The target was the GP-PDE domain-containing protein from Helicobacter.

Target sequence: MLILGHPLIPSPRFIFIKNTDDIHSSTNNDIVYFEAHPKNLELAKYCFENSVNFSVVFLLHKTETDIFFLFNAFKPHYYIFKDIKQAITAQSHATNYLLDSKILFSMDLNDTELWEICAKNQIDGVISKDLILLK

Starting nanobody, numbered sequentially along the chain: QVQLQESGGGLVQAGGSLRLSCAASGSSISDYLVGWYRQAPGKQRELVAVILKGFSNYADSVKGRFTISRDNAKNTVYLQMDSLRPEDTAVYYCNAIDLYDDGDEYWGQGTQVTVSS

The predicted pose of the binder on its target:
Amino acid sequence: MLILGHPLIPSPRFIFIKNTDDIHSSTNNDIVYFEAHPKNLELAKYCFENSVNFSVVFLLHKTETDIFFLFNAFKPHYYIFKDIKQAITAQSHATNYLLDSKILFSMDLNDTELWEICAKNQIDGVISKDLILLK
Amino acid sequence: QVQLQESGGGLVQAGGSLRLSCAASGSSISDYLVGWYRQAPGKQRELVAVILKGFSNYADSVKGRFTISRDNAKNTVYLQMDSLRPEDTAVYYCNAIDLYDDGDEYWGQGTQVTVSS
């Protein structure tokens, strides 16, 4: 299971963006991110067409399966979920459809109960909630 | 309240084509996220295609053969299915979701597609 934002484990820098002007250069070590919302589909398309490494964050919206498939057209690096049930559902779809993108659950890394749930459901990884500023 | 009615299913030989329609009534679905799903006997329901305004995507198994489209004047979403294979045999369902209203999700009753060799 992948772990991002642990103090003892190197992780890429996650940069919140609102539009294309927020995209800073350059290196493969940075990942820009934004909400998985229809208003950001053009931003995702731009990132894909310009080889910008990006991730999308699912907030408290319903019906993430269809939104997941829309954004998957643009090959996000990570799909980040703030709800454990949504993360488990997305992981099931990613596994069944053999998708390249990785499913991350955003959590407090000290939450041992959520660790066990993520491991049991074979979630691709977890990310510290402190790296993802969208609430 | 939205009601969805699928049509256009039937029996077709492999290599043939069908066009499914998902007609909505009650309210406009022009801003809804619309998907086509299919379920073969004994299998899980799977997403086939989605459309939201000018954005669409497809399951890999149908990419290049199926085309989803929307006619807002008719309040209808279509699935054009070309180069049909026996593996495409299923009940096809449309699904419409209002992303701005908290989780209202609507399903049609389905239309049978049968592809014979």

All structures were modelled, so every effect on binding is a prediction rather than a measurement.

The nanobody substitution F55K was predicted to bind worse than the starting design. In CDR2, F55 had rested against target L41, E42 and F74, whereas the lysine variant could not be placed reliably. Lysine might have paired with E42, but probably covered the hydrophobic residues poorly.

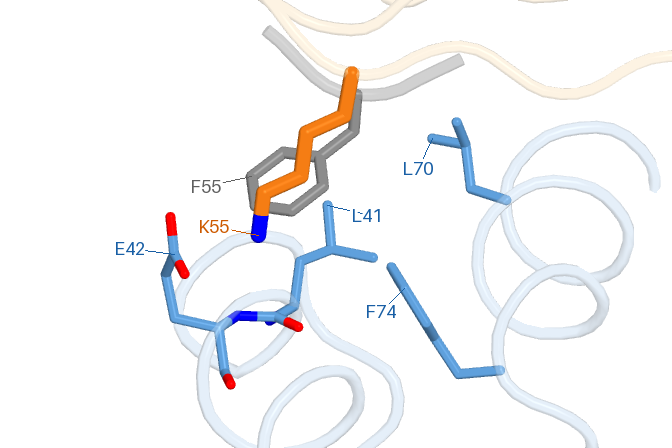
F55K overlaid on the earlier pose near target L41, E42 and F74, with the old side chain gray, the new one orange and target residues blue. Here and below, any dashes link polar atoms that lie close in one sampled model; a bond that most other predictions lack is treated as absent in the text.

With F55N, the modelled interface deteriorated. No dependable binding mode emerged, suggesting that a small polar amide could not replace the ring against target L41 and F74.

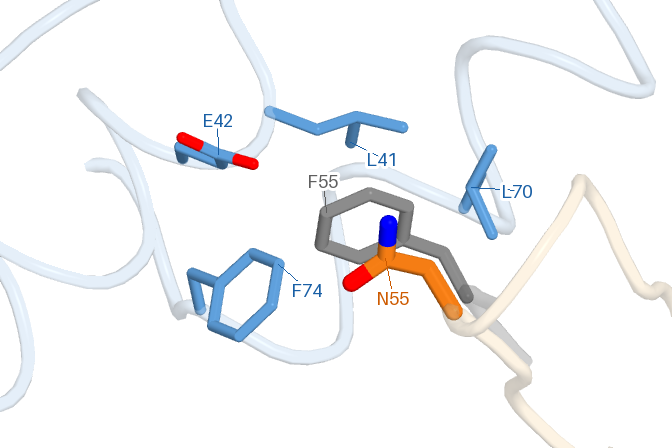
F55N beside target L41, E42 and F74.

E105F, in CDR3, was predicted to be damaging. The glutamate had made no consistent contact with the target, so the contacts did not explain why the variant's placement became uncertain.

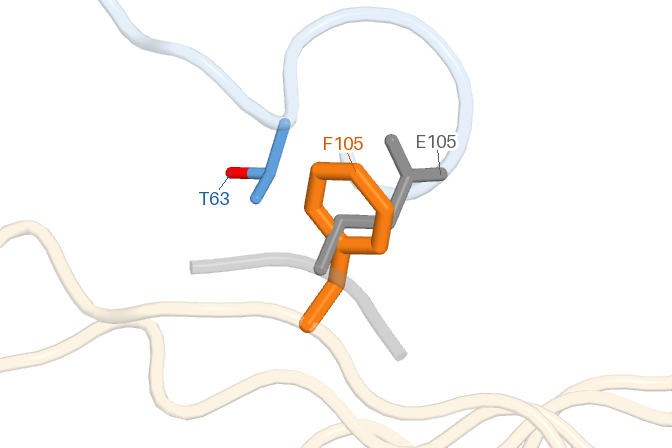
E105F near target T63.

The F55L/G103K variant was less likely to bind, by the model. It removed the ring from target L41, E42 and F74 and put a positive charge in CDR3, where glycine had grazed target K62. Poorer packing or charge repulsion could have accounted for its ill-defined position.

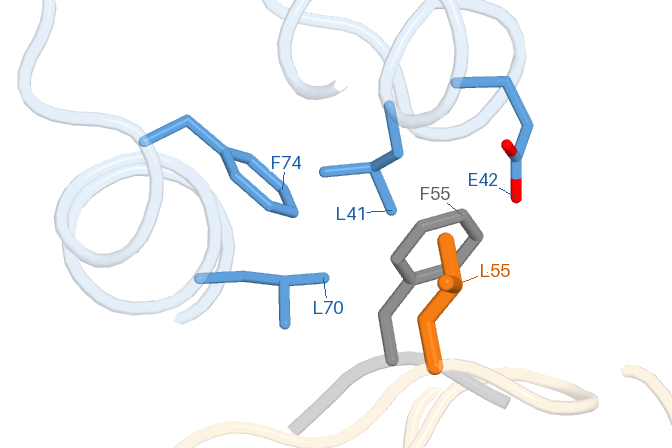
F55L beside target L41, E42 and F74.

N57Y was predicted to bind worse. In CDR2, N57 had hydrogen-bonded to the backbone of target F69 and lain against A73. The variant found no settled orientation, possibly because tyrosine was too bulky to reproduce that short-range bond.

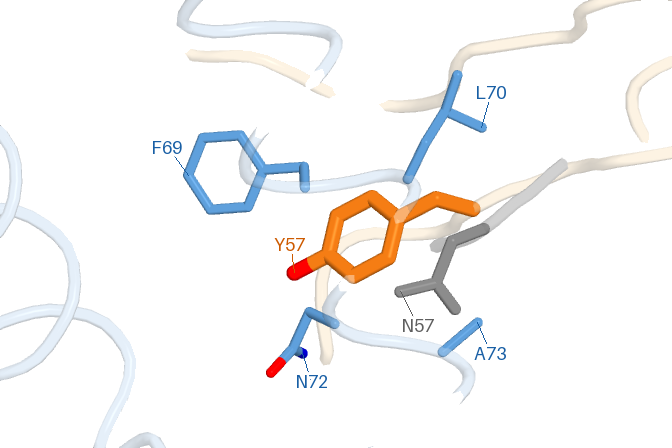
N57Y beside target F69, N72 and A73.

The modelled interface also deteriorated with F55L/N57V. Both new side chains were hydrophobic, but leucine lacked the ring that had met target F74, and valine's side chain could not hydrogen-bond to target F69. Either loss might have left the complex poorly defined.

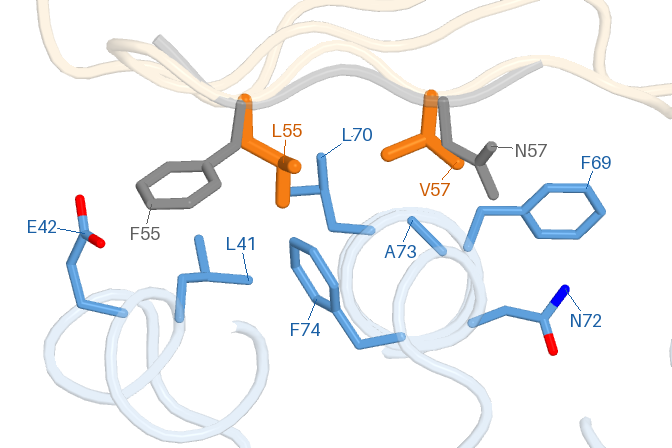
F55L/N57V overlaid on the earlier pose near target L41, F69, A73 and F74.

L33M/N57D was predicted to be damaging. In CDR1, L33 had fitted against target D66, I67 and L70, and methionine offered a more flexible replacement. Aspartate kept the shape of N57 but could not normally donate a hydrogen bond to the target backbone. That was a plausible reason for the uncertain placement, although the substitutions were not separated.

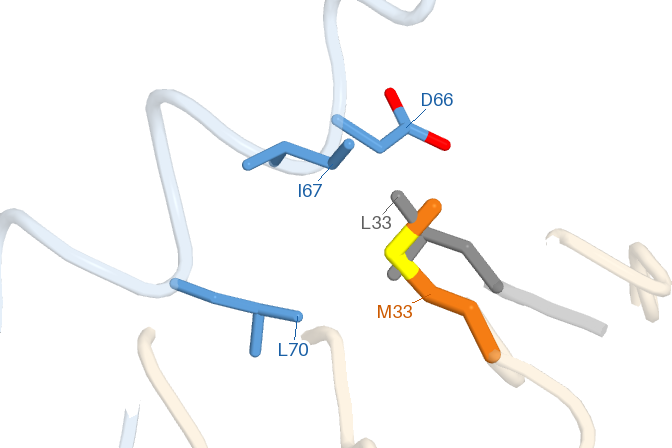
L33M beside target D66, I67 and L70.

By the model, L52R/D101Q was less likely to bind. L52 in CDR2 had contacted target P38 and L70, while D101 in CDR3 had no regular partner. No credible arrangement was found, perhaps because arginine brought charge onto a nonpolar patch, though a contribution from D101Q could not be excluded.

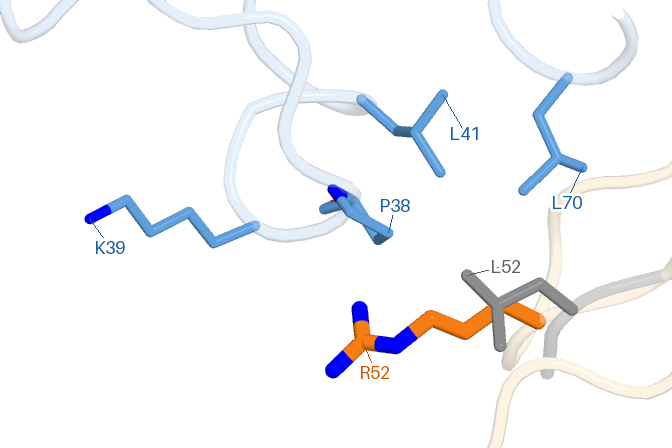
L52R among target P38, K39, L41 and L70.

F55D/S56Y was predicted to bind worse. Aspartate replaced the ring with a negative charge near target E42, and tyrosine added bulk where serine had only brushed target L70 and A73. Repulsion, lost packing or crowding might each have unsettled the complex.

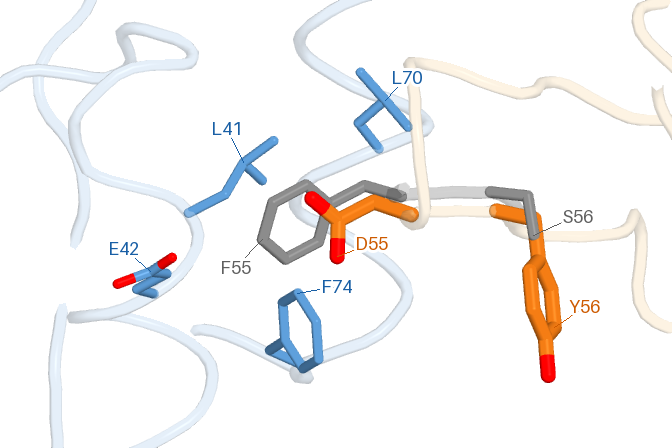
F55D/S56Y near target L41, E42, L70 and F74.

S56N was predicted to be tolerated, with essentially no change. Like serine, asparagine only skimmed target L70 and A73, consistent with a peripheral position. A backbone hydrogen bond appeared between nanobody D102 and target K62 without evident benefit, and the starting design remained the current lead.

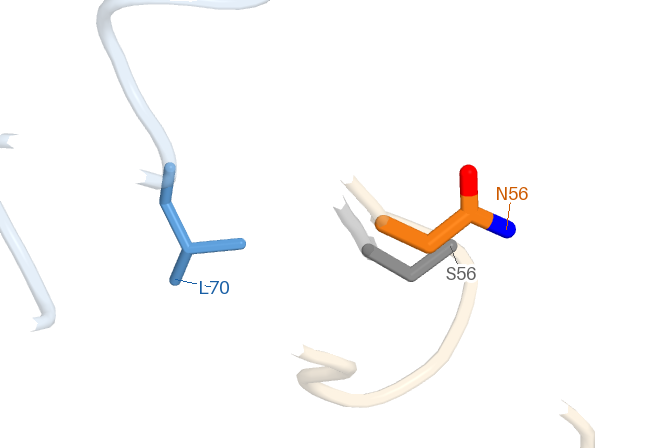
S56N beside target L70.

With I97L in CDR3, the modelled interface deteriorated. Isoleucine had leaned on target T63, whereas the leucine variant could not be positioned with confidence. Because the two are the same size, branching close to the backbone may have mattered for fit or loop shape.

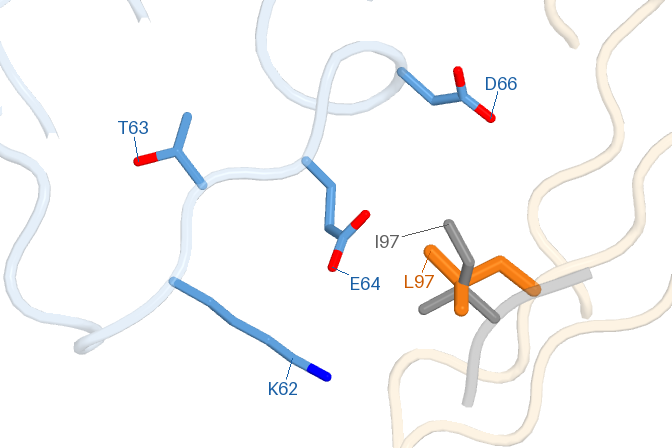
I97L near target K62, T63, E64 and D66.

L52F/G54E was predicted to bind better and became the current lead. Leucine had touched target P38 and L70, and phenylalanine now lay against P38 and L41. Glutamate replaced a glycine that had no lasting contact and sat near the similarly charged target E42. Aromatic packing seemed the likelier source of the gain, but neither substitution was tested alone.

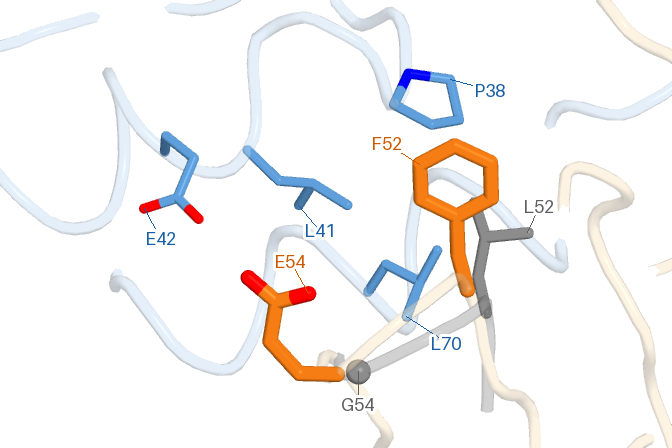
L52F/G54E beside target P38, L41, E42 and L70.

On this background, F55L was predicted to bind far worse. In the current lead, F55 spanned target L41, E42, K45 and F74, and with leucine the complex lost its defined geometry. This single substitution suggested that hydrophobicity was insufficient and that the site needed a broad, flat ring.

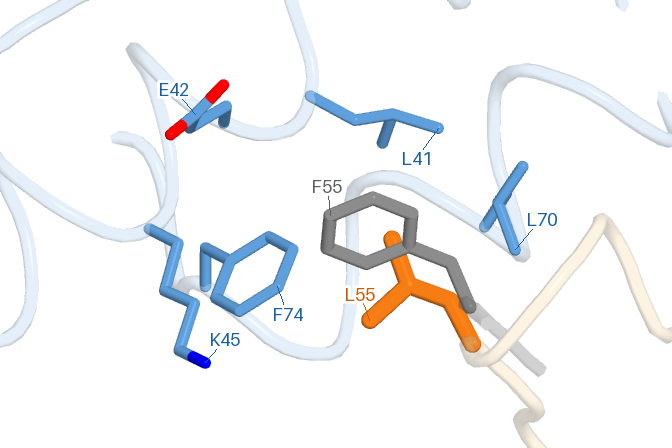
F55L among target L41, E42, K45 and F74.

Y100N/D102M, in CDR3, left predicted binding about the same and was not retained. Y100 had touched target H37 in the starting design, but neither it nor asparagine engaged the target steadily on this background. The backbone hydrogen bond from D102 to target K62 gave way to a glancing methionine contact, suggesting that this stretch contributed little.

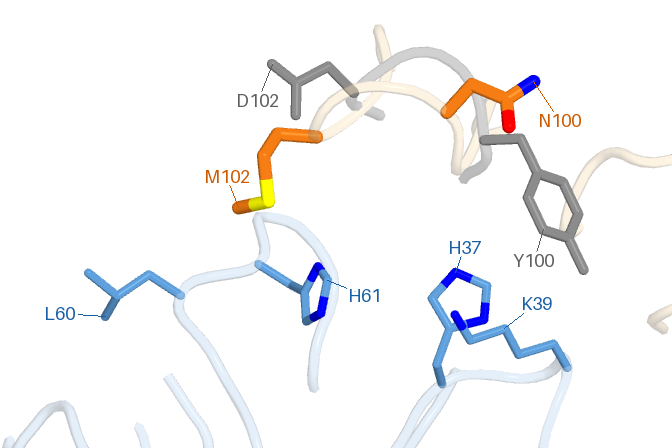
Y100N/D102M near target H37, K39 and H61.

The modelled interface deteriorated sharply with G35F/V50T. G35 in CDR1 had just reached target D66, and V50 in CDR2 had sat against target L70. The variant had no reliable placement. Phenylalanine may have crowded D66, or threonine's hydroxyl may have suited the nonpolar contact poorly.

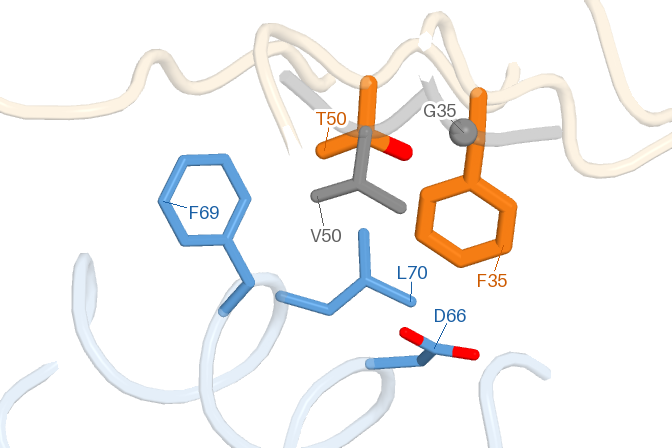
G35F/V50T beside target D66, F69 and L70.

L99W, in CDR3, was predicted to be advantageous and was carried forward. In the previous lead, leucine had contacted only target P38, whereas tryptophan reached H37, P38, H61 and I67. Its large ring system probably filled the space between the target's loops and helix more completely. Nanobody L33 also gained packing with target I67, as did framework Y37 with target D66.

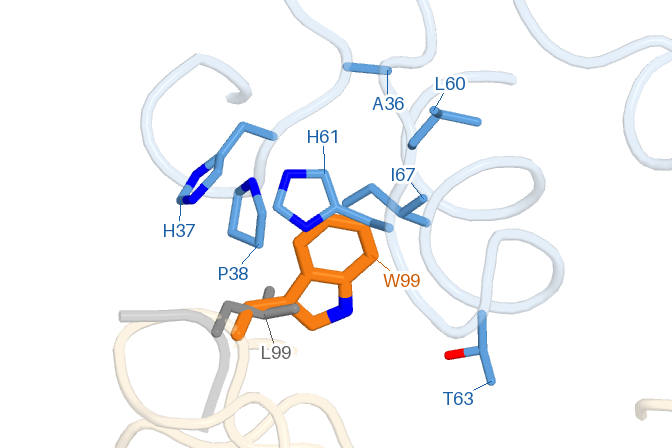
L99W among target H37, P38, H61 and I67.

L33I was more likely to bind, by the model, and became the current lead. Isoleucine kept the contacts with target D66, I67 and L70, while nanobody F52 gained contact with L70 and nanobody N95 hydrogen-bonded to D66. The altered branching may have let these neighbours settle closer to the target.

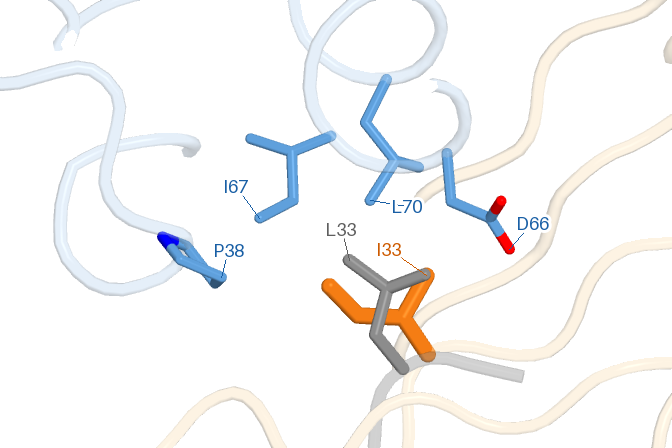
L33I beside target D66, I67 and L70.

The best design overall carried L33I/L52F/G54E/L99W. It was predicted to bind far better than the starting design, and its interface was modelled with confidence.

Final sequence: QVQLQESGGGLVQAGGSLRLSCAASGSSISDYIVGWYRQAPGKQRELVAVIFKEFSNYADSVKGRFTISRDNAKNTVYLQMDSLRPEDTAVYYCNAIDWYDDGDEYWGQGTQVTVSS

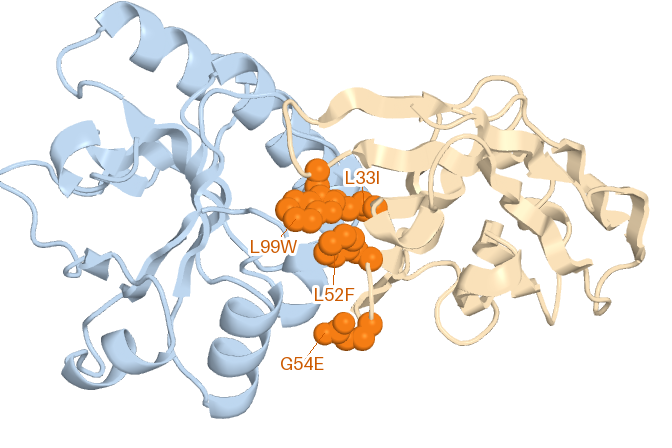
The final complex, with the target pale blue, the nanobody pale orange and the substituted side chains as orange spheres.

The predictions favored hydrophobic coverage of the target's helical surface and adjoining loop. Nanobody F55 against target L41, E42, K45 and F74 had the strongest support, since every variant replacing it fared worse. Tryptophan was preferred at nanobody position 99, beside target H37 and P38, and phenylalanine at 52, against target P38, L41 and L70, was favored in combination with E54. Isoleucine was preferred over leucine at nanobody positions 33 and 97, both adjoining target D66. Nanobody V50 and framework L47 extended the packing across target F69, with L47 also forming a backbone hydrogen bond to target Y97.

Polar contacts complemented this packing. Target D66 hydrogen-bonded to nanobody Y37, N95 and the backbone of G35, and the target F69 backbone was best served by asparagine at nanobody position 57. The predictions argued against smaller or charged residues at 55 and, less conclusively because the substitutions were paired, against bulk at 35, polarity at 50 and arginine at 52. Nanobody positions 56, 100 and 102 tolerated some change. Nanobody E54 and E105 remained near like charges on target E42 and E64, but removing those charges could not be assumed to help, as E105F was predicted to be damaging.